The target is a MoaD/ThiS family protein from Thermodesulfobacteriota, and the sequence shown may be one domain of a longer chain. The binder is a minibinder of 66 residues.

Target sequence: MNVQIMCREHQFPPGTKFRAVVELIRQRLAEEPMIKAIKAKTGQDHIVFVLNGRIIREPAYDQTELQEGDDIRWVHPYFGG
Starting binder sequence: QNFLDLDKLSEPQKRKFKRQLEAQIEWLRRQLAKIEGEDDEDAAFQKRYFRSIIKKHRKIIELLEG

Folding the sequences together gives this model.
């Protein structure tokens, strides 16, 4: 089953939950300076995930199964202030 | 900016971050346009959240330009 992550195709086994995307993106962004800085200050990365134009958050990561053609985006952490 | 120390970024890192924020603002504006006519509780939440992200990204871009 194929989904789009930031306009790039990515393949997952059928039945895969959205959590797999979250883990992949967190792994790829682990070395980004601003992500590291926020995680060091707050204990978490605060990356915002968007599935098919809608914000997706806990606990939905484990409840949402990926579908063919899903459009997945991330945005830089939602900063305070 | 207490969460972020922008002064510790190199000039290439600042330019990359600015480009990422600008691209994300542009994409978020397109998402807002798609749901502009939707008025249910979920759509209202999405619009508020996206607008807040855009506002904060703009503030960071302004700091990067200064």
């Amino acid at each position: 089953m194929n989904v789009q992550i930031m306009c790039r195709e990515h393949q997952f086994p059928p039945g895969t939950k959205f959590r797999a995307v979250v883990e992949l993106i967190r792994q790829r962004l682990a070395e980004e300076p601003m992500i590291k800085a926020i995680k060091a200050k707050t204990g978490q990365d605060h990356i915002v995930f968007v599935l098919n134009g809608r914000i997706i958050r806990e606990p939905a990561y484990d409840q949402t199964e990926l579908q063919e053609g899903d459009d997945i985006r991330w945005v830089h952490p939602y900063f305070g202030g | 900016q207490n969460f972020l120390d922008l002064d510790k970024l190199s000039e290439p890192q600042k330019r990359k971050f600015k480009r990422q924020l600008e691209a994300q603002i542009e994409w978020l504006r397109r998402q807002l346009a798609k749901i502009e006519g939707e008025d249910d509780e979920d759509a209202a939440f999405q619009k508020r959240y996206f607008r807040s992200i855009i506002k904060k990204h703009r503030k960071i871009i302004e700091l990067l330009e200064g």

Every structure described here is a computed model, and every verdict on binding is read from such models and their interfaces, not from an experiment.

The first candidate carries N2Q, in the loop at the start of the binder, and its predicted binding is weaker than that of the starting design. The binder's Asn2 makes only a slight contact with the target's Lys41, and Gln2 makes no lasting contact with the target at all. The lost contact is small, so it may be only part of the reason. The starting design remains the running best.

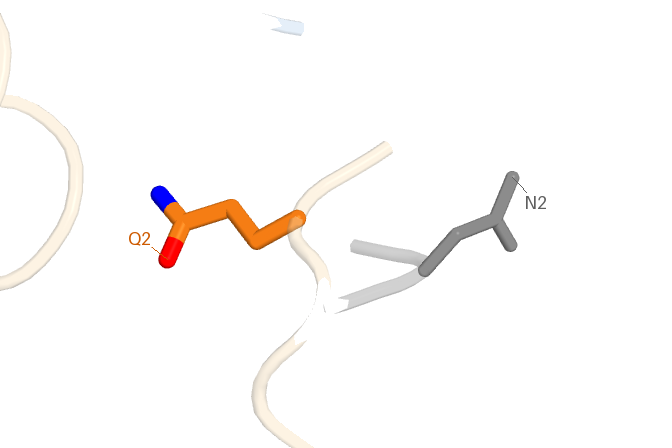
Close-up of N2Q, with the old side chain in gray, the new one in orange and the target in blue; no target residue lies close enough to be drawn. The close-ups each come from a single predicted structure, whose polar contacts are dashed; the text follows the consensus of the predictions, so the two can differ.

The next candidate combines D42W + F50M, both in the binder's third helix, and is much less likely to bind, by the model. In the running best, the binder's Asp42 forms a salt bridge with the target's Arg54, while Phe50 lies against the target's Val50 and Ile55. The model finds no dependable placement for the changed binder, so its new contacts cannot be read. Tryptophan has no charge to offer Arg54, which may contribute, but the two substitutions are not separated. Neither is kept.

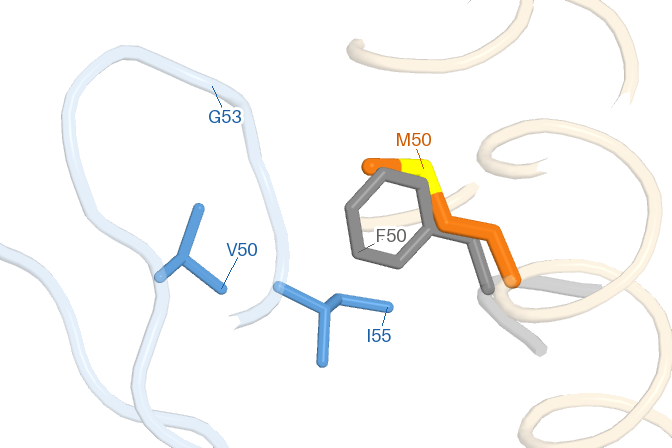
Close-up of F50M with the target's Val50, Gly53 and Ile55.

L4K + Q20I + F45K changes one residue in each of the binder's three helices, and the predicted effect is neutral. Leu4 gives up its contacts with the target's Met34 and Ile38, and Lys4 finds none to replace them. Ile20 loses the hydrogen bond and packing that Gln20 had with the target's His76, and grazes Trp74 instead. Lys45 no longer reaches Ile55 or Arg57 of the target, which Phe45 touched only lightly. The salt bridge from the binder's Asp42 to Arg54 also disappears. In partial exchange, the binder's Asp5 now rests on the target's Met34 and Ala37, and its Gln46 bonds to the backbone of Gly53. These gains may offset the losses. The running best is unchanged.

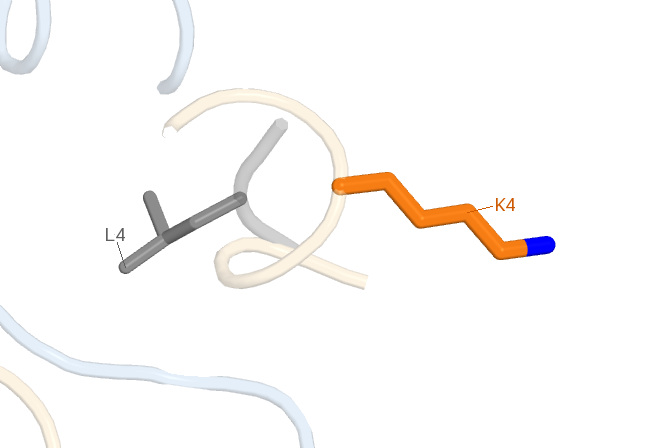
Close-up of L4K, with no target residue close enough to be drawn.

With F45A + Q46T, two neighbours in the third helix, the candidate comes out level with the running best in the prediction. Ala45 keeps a light touch on the target's Ile55 but not on Arg57. Thr46 does what Gln46 did, lying against the target's Arg54 and Ile55 and hydrogen-bonding to the backbone of Ile55; both side chains are polar and uncharged, which may be why the exchange is tolerated. The whole binder shifts somewhat, losing the salt bridge between its Lys16 and the target's Glu32 and gaining one between its Asp40 and Arg54. The starting design still stands.

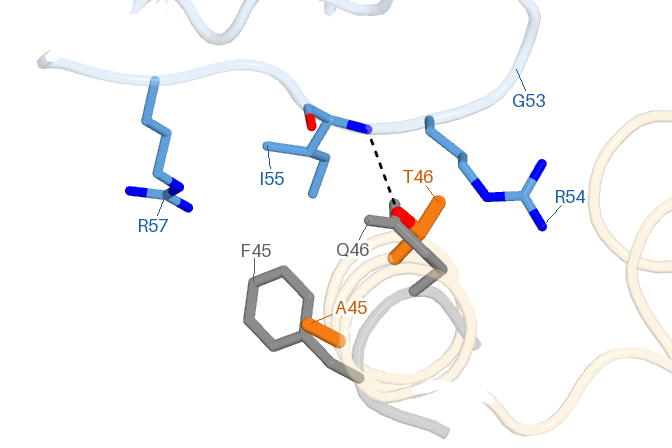
Close-up of Q46T and F45A with the target's Gly53, Arg54, Ile55 and Arg57.

L4R + E38R + I53L touches the first helix, the loop before the third helix, and the third helix itself; together the three are predicted to be beneficial. Arg4 leaves the target's Met34 and Ile38, which Leu4 had covered. Arg38 replaces a salt bridge to the target's Arg54 with a like charge nearby, which should not help. Leu53, however, reaches the target's Val48 and Val75 as well as Tyr78, where Ile53 met only Tyr78. That added greasy contact is a plausible source of the gain, though no candidate tests it alone. All three substitutions are carried forward in the new running best.

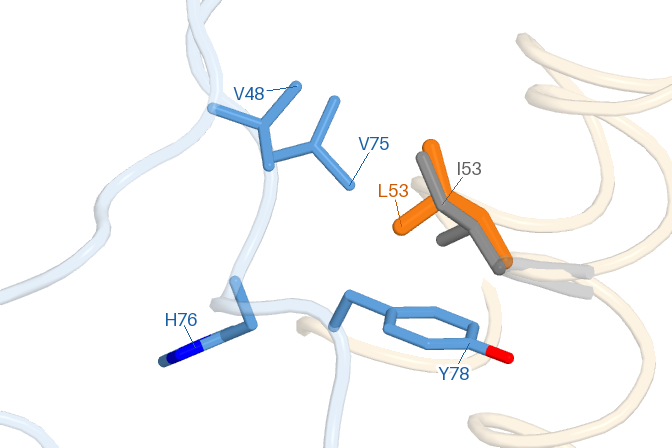
Close-up of I53L with the target's Val48, Val75, His76 and Tyr78.

On that background, L9F alone, in the loop between the binder's first two helices, is predicted to be strongly deleterious. Leu9 sits against the target's Pro33 and Met34. With phenylalanine there, the model gives no trustworthy arrangement of the two proteins. The larger ring may be hard to accommodate in this version of the interface. Leu9 stays.

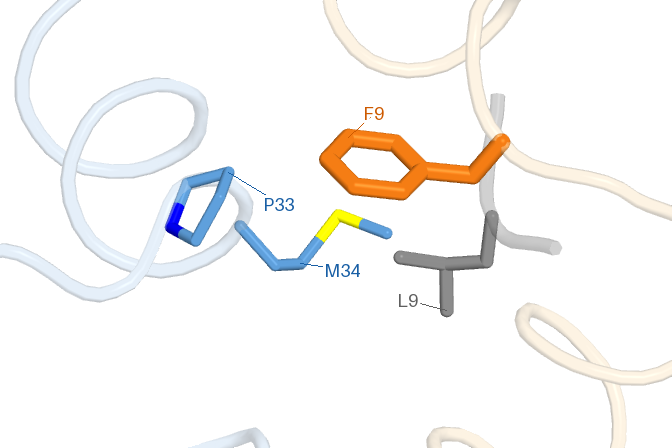
Close-up of L9F with the target's Pro33 and Met34.

K16L + F45S, in the second and third helices, puts the candidate far behind in the prediction. The binder's Lys16 pairs with the target's Glu32, and its Phe45 lies on the target's Arg57; the new complex is too uncertain to show what replaces either contact. Losing the charge at position 16 could matter, but an earlier candidate lost the same salt bridge, and its Phe45, at no predicted cost. The contacts therefore do not fully explain this result. The running best is kept as it was.

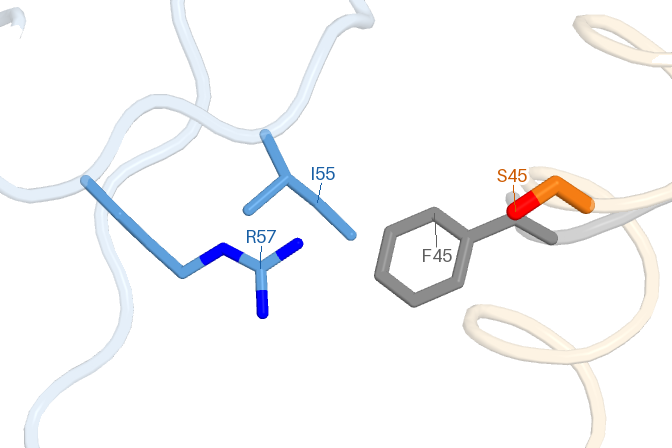
Close-up of F45S with the target's Ile55 and Arg57.

For Q24E + Q46N, in the second and third helices, predicted binding is stronger. Gln24 had bonded to the backbone of the target's Trp74 and His76 while resting on Val75. Glu24 gives up the bond to Trp74, but keeps the one to the His76 backbone and adds another to the His76 side chain. Asn46 no longer covers the target's Arg54 and Ile55, yet still bonds to the backbone of Ile55. Elsewhere, the binder's Trp27 reaches Val75 and its Phe45 settles on Ile55. The closer engagement of His76 by an acidic side chain may help, although the two substitutions are not tested apart. Both join the running best.

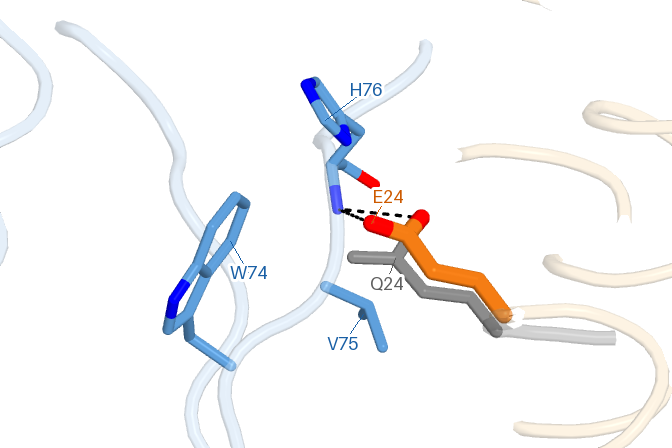
Close-up of Q24E with the target's Trp74, Val75 and His76.

N2D + Q20E + L21F, one in the opening loop and two in the second helix, is predicted to be deleterious. Asp2 has only light contacts, with the target's Lys41 and Phe79, and Phe21 covers His76 much as Leu21 did. Glu20 also stays on His76, but brings a negative charge close to the target's Glu32, a likely source of repulsion. The binder's Leu9 loses both Pro33 and Met34 as well. None of the three is adopted.

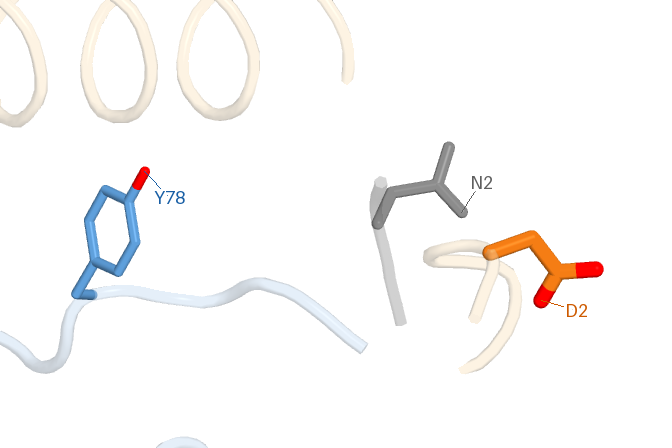
Close-up of N2D with the target's Tyr78.

Y49D, a single substitution in the middle of the third helix, makes the candidate far less likely to bind, by the model. Tyr49 lies across the target's Val48, Ile55 and Arg57. With aspartate, no reliable complex emerges. A small charged side chain cannot supply the aromatic surface that covered Val48 and Ile55, and here no other change shares the blame. Tyr49 is retained.

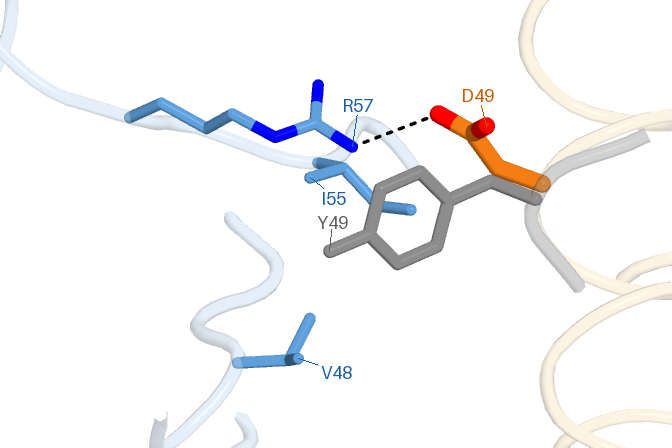
Close-up of Y49D with the target's Val48, Ile55 and Arg57.

D42L + K56L places two leucines on the third helix, and the predicted effect is strongly negative. The binder's Asp42 holds the target's Arg54 in a salt bridge, and Lys56 lies along the target's Tyr78. The model cannot say with any assurance where the altered binder sits. Leucine cannot keep the charge pairing with Arg54, which may count against the candidate, but position 56 changes at the same time. The running best carries on without them.

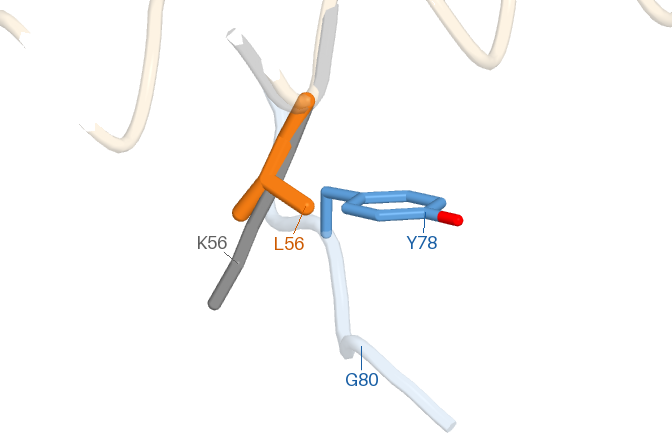
Close-up of K56L with the target's Tyr78 and Gly80.

D5N + K56E, in the first and third helices, is predicted to be neutral. Asn5 keeps the contact that Asp5 makes with the target's Ala37. Glu56 stays against the target's Tyr78 and adds a hydrogen bond to the backbone of Gly80. Because the old contacts persist, little change is unsurprising, and the extra bond brings no visible advantage. Asp5 and Lys56 remain.

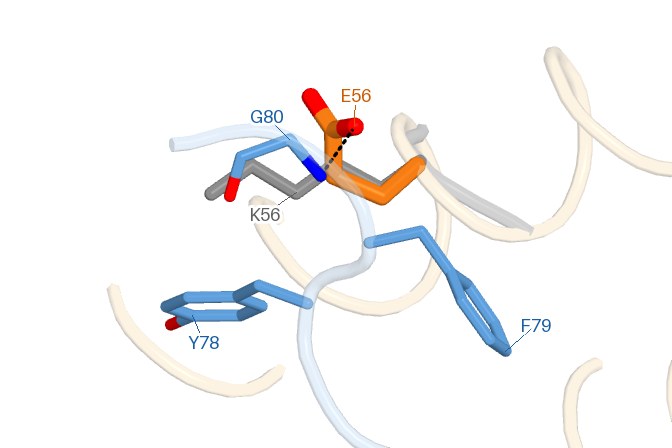
Close-up of K56E with the target's Tyr78, Phe79 and Gly80.

N46E + K59R + I60M, all in the third helix, falls far behind the running best in the prediction. Only position 46 has a steady contact to lose: the hydrogen bond from the binder's Asn46 to the backbone of the target's Ile55. Neither Lys59 nor Ile60 touches the target steadily. The modelled complex is too unsure to show the fate of that bond. The charge on glutamate may suit the spot less well than the neutral side chains accepted there, though this is not isolated. The three are dropped.

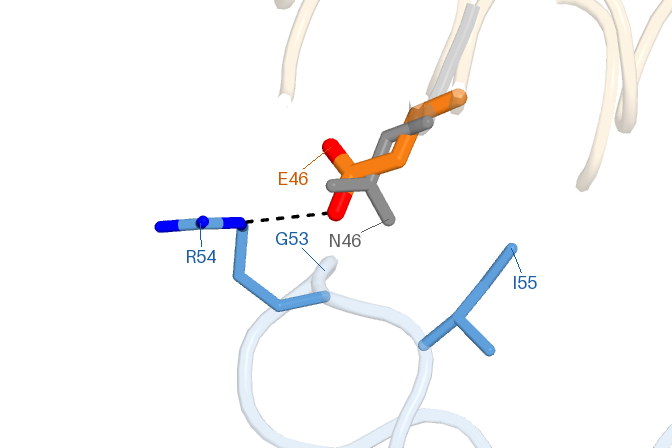
Close-up of N46E with the target's Gly53, Arg54 and Ile55.

W27F, alone in the second helix, is predicted to be beneficial. Trp27 lies on the target's Val50, Arg73 and Val75, and Phe27 lies on the same three residues. The listed contacts therefore do not explain the gain; a smaller ring may simply fit better while keeping an aromatic face on this patch. Phe27 enters the running best.

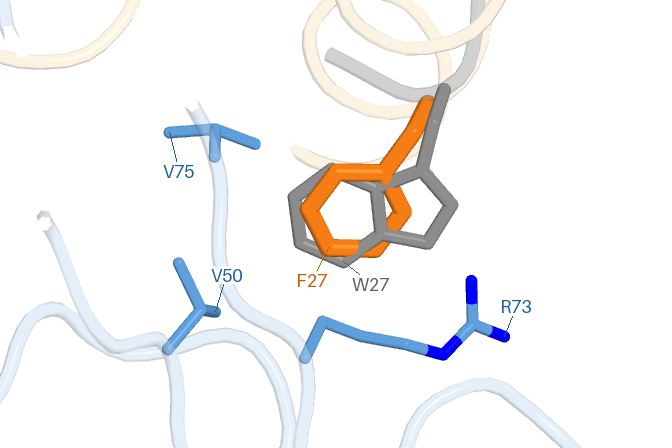
Close-up of W27F with the target's Val50, Arg73 and Val75.

N46E + L53V + K56I returns to the third helix, and its predicted binding is much weaker. The binder's Asn46 bonds to the backbone of the target's Ile55, Leu53 covers Val48 and Tyr78, and Lys56 also lies on Tyr78. No firm placement is obtained, so the replacements cannot be followed. Valine is smaller than leucine and may cover less of the target, but any of the three could be responsible. All are set aside.

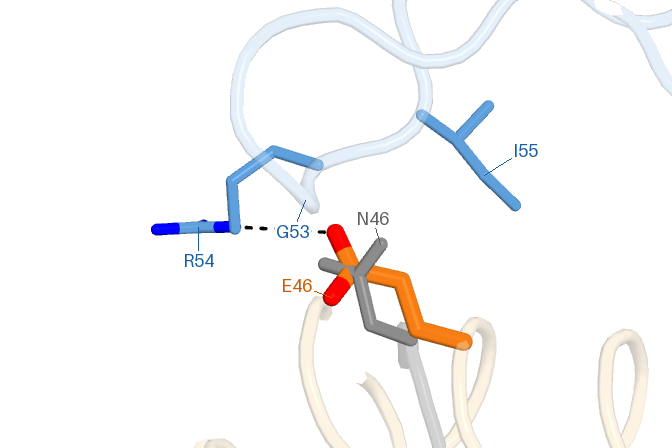
Close-up of N46E with the target's Gly53, Arg54 and Ile55.

L21E + E24D + Q31Y, spread along the second helix, is predicted to be strongly deleterious. The binder's Leu21 rests on the target's His76, Glu24 bonds to both the backbone and side chain of His76 while covering Val75, and Gln31 only brushes Gly53. What the new side chains do is unclear, as the model commits to no one arrangement. Aspartate keeps the charge of Glu24 but is shorter, so it may not reach as well; the other changes could contribute too. The running best keeps its original three residues.

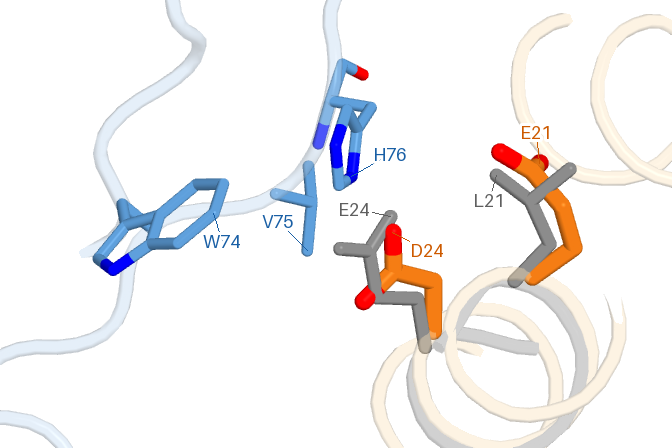
Close-up of E24D and L21E with the target's Trp74, Val75 and His76.

K34R + S52G, in the second and third helices, leaves the prediction about where it was. Lys34 has no steady contact, and Arg34 makes only a faint one with the target's Asn52 and Gly53. The binder's Ser52 and its replacement Gly52 each graze the target's Tyr78. Such small differences in contact fit a neutral result. Neither substitution is taken up.

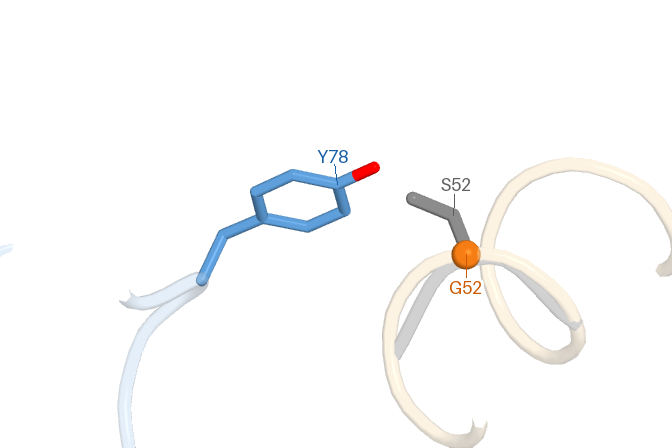
Close-up of S52G with the target's Tyr78.

L9R + F17L + E24L, in the first loop and second helix, is far less likely to bind, by the model. The binder's Leu9 covers the target's Pro33 and Met34, Phe17 covers Met34 and His76, and Glu24 bonds to His76 while lying on Val75. The changed complex cannot be placed with any certainty. Leucine at position 24 cannot make the side-chain hydrogen bonds of glutamate, a probable loss, though the effects of the three are not separated. They are not carried forward.

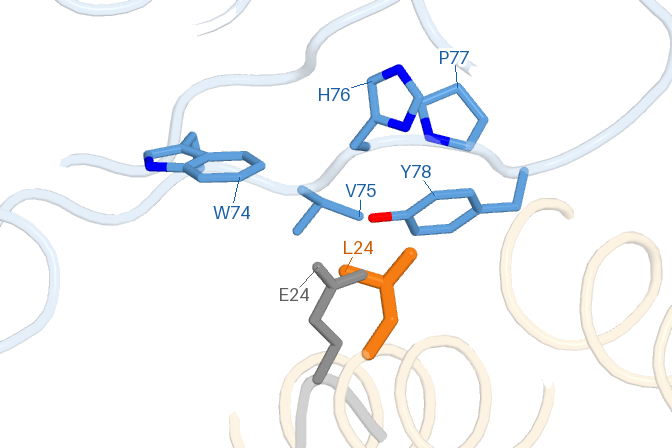
Close-up of E24L with the target's Trp74, Val75, His76, Pro77 and Tyr78.

L9F + K56G pairs the first loop with the third helix, and the candidate comes out ahead in the prediction. Phe9 covers the target's Pro33 and Met34, as Leu9 did. Gly56 only skims Tyr78, Phe79 and Gly80, where Lys56 had lain on Tyr78. Around them, the binder's Phe3 and Leu21 now reach Tyr78 and its Tyr49 reaches Arg57, while Asp5 loses Met34 and Ala37 and Tyr49 loses Val48. Removing the bulk of lysine may let neighbouring side chains approach Tyr78. L9F failed alone on an earlier background, but the background has since changed too, so its success here cannot be credited to K56G with certainty. Both substitutions are kept.

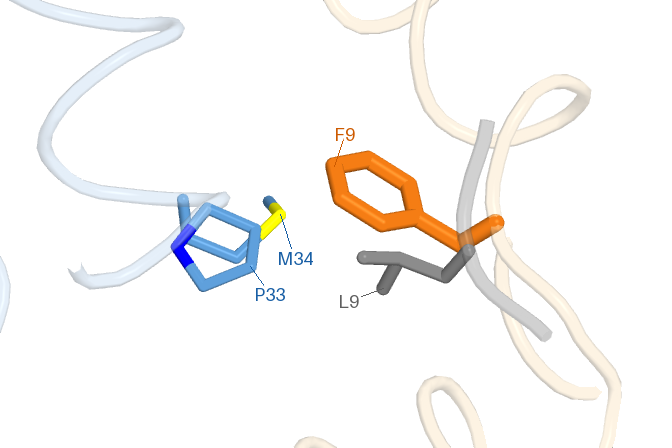
Close-up of L9F with the target's Pro33 and Met34.

This candidate is the best of the series, and its predicted binding is far stronger than that of the starting design. It carries L4R, L9F, Q24E, W27F, E38R, Q46N, I53L and K56G.

Best binder sequence: QNFRDLDKFSEPQKRKFKRQLEAEIEFLRRQLAKIEGRDDEDAAFNKRYFRSLIKGHRKIIELLEG

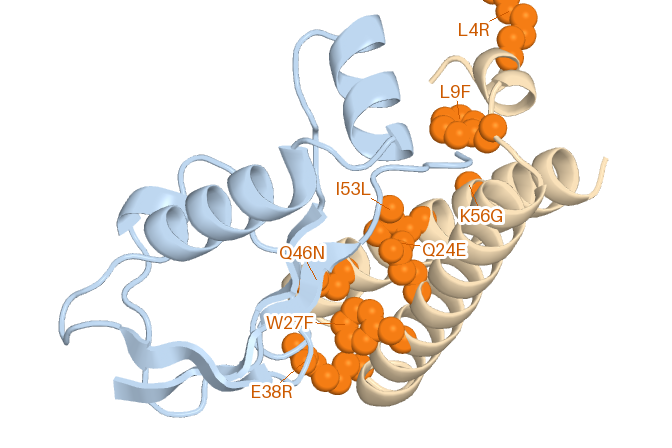
The whole complex of the best design, with the target in pale blue, the binder in pale orange and the side chains that differ from the start as orange spheres.

Taken together, the predictions favor a binder that lays greasy and aromatic side chains over the target's exposed nonpolar patches and places a few polar groups precisely between them. On the target's Pro33 and Met34, binder positions 9 and 17 carry the contact: phenylalanine serves at both in the best design, although at position 9 its value depends on the surrounding sequence. Against the strand residues Val48, Val50 and Val75, position 27 favors phenylalanine over tryptophan, a comparison made in isolation, and position 53 appears to favor leucine. Position 49 calls for an aromatic residue beside Ile55 and Arg57, since aspartate alone is predicted to be ruinous.

The polar positions are more exacting. Position 24 favors glutamate, which bonds to His76; aspartate and leucine both appear only in failing combinations. Position 46 accepts glutamine, threonine or asparagine, all neutral and able to bond to the backbone of Ile55, whereas both candidates with glutamate fare badly in company with other changes. At position 56, near Tyr78, glycine appears in the best design and glutamate is tolerated, while leucine and isoleucine occur only in poor combinations.

Some contacts look dispensable. Position 4 can lose its hold on the target without predicted harm, and the salt bridge from Asp42 to Arg54 vanishes in one neutral candidate, even though both candidates that replace Asp42 do poorly. What the predictions advise against most clearly is a charge in place of an aromatic residue at the centre of the interface; they also caution, less firmly, against negative charge near the target's Glu32.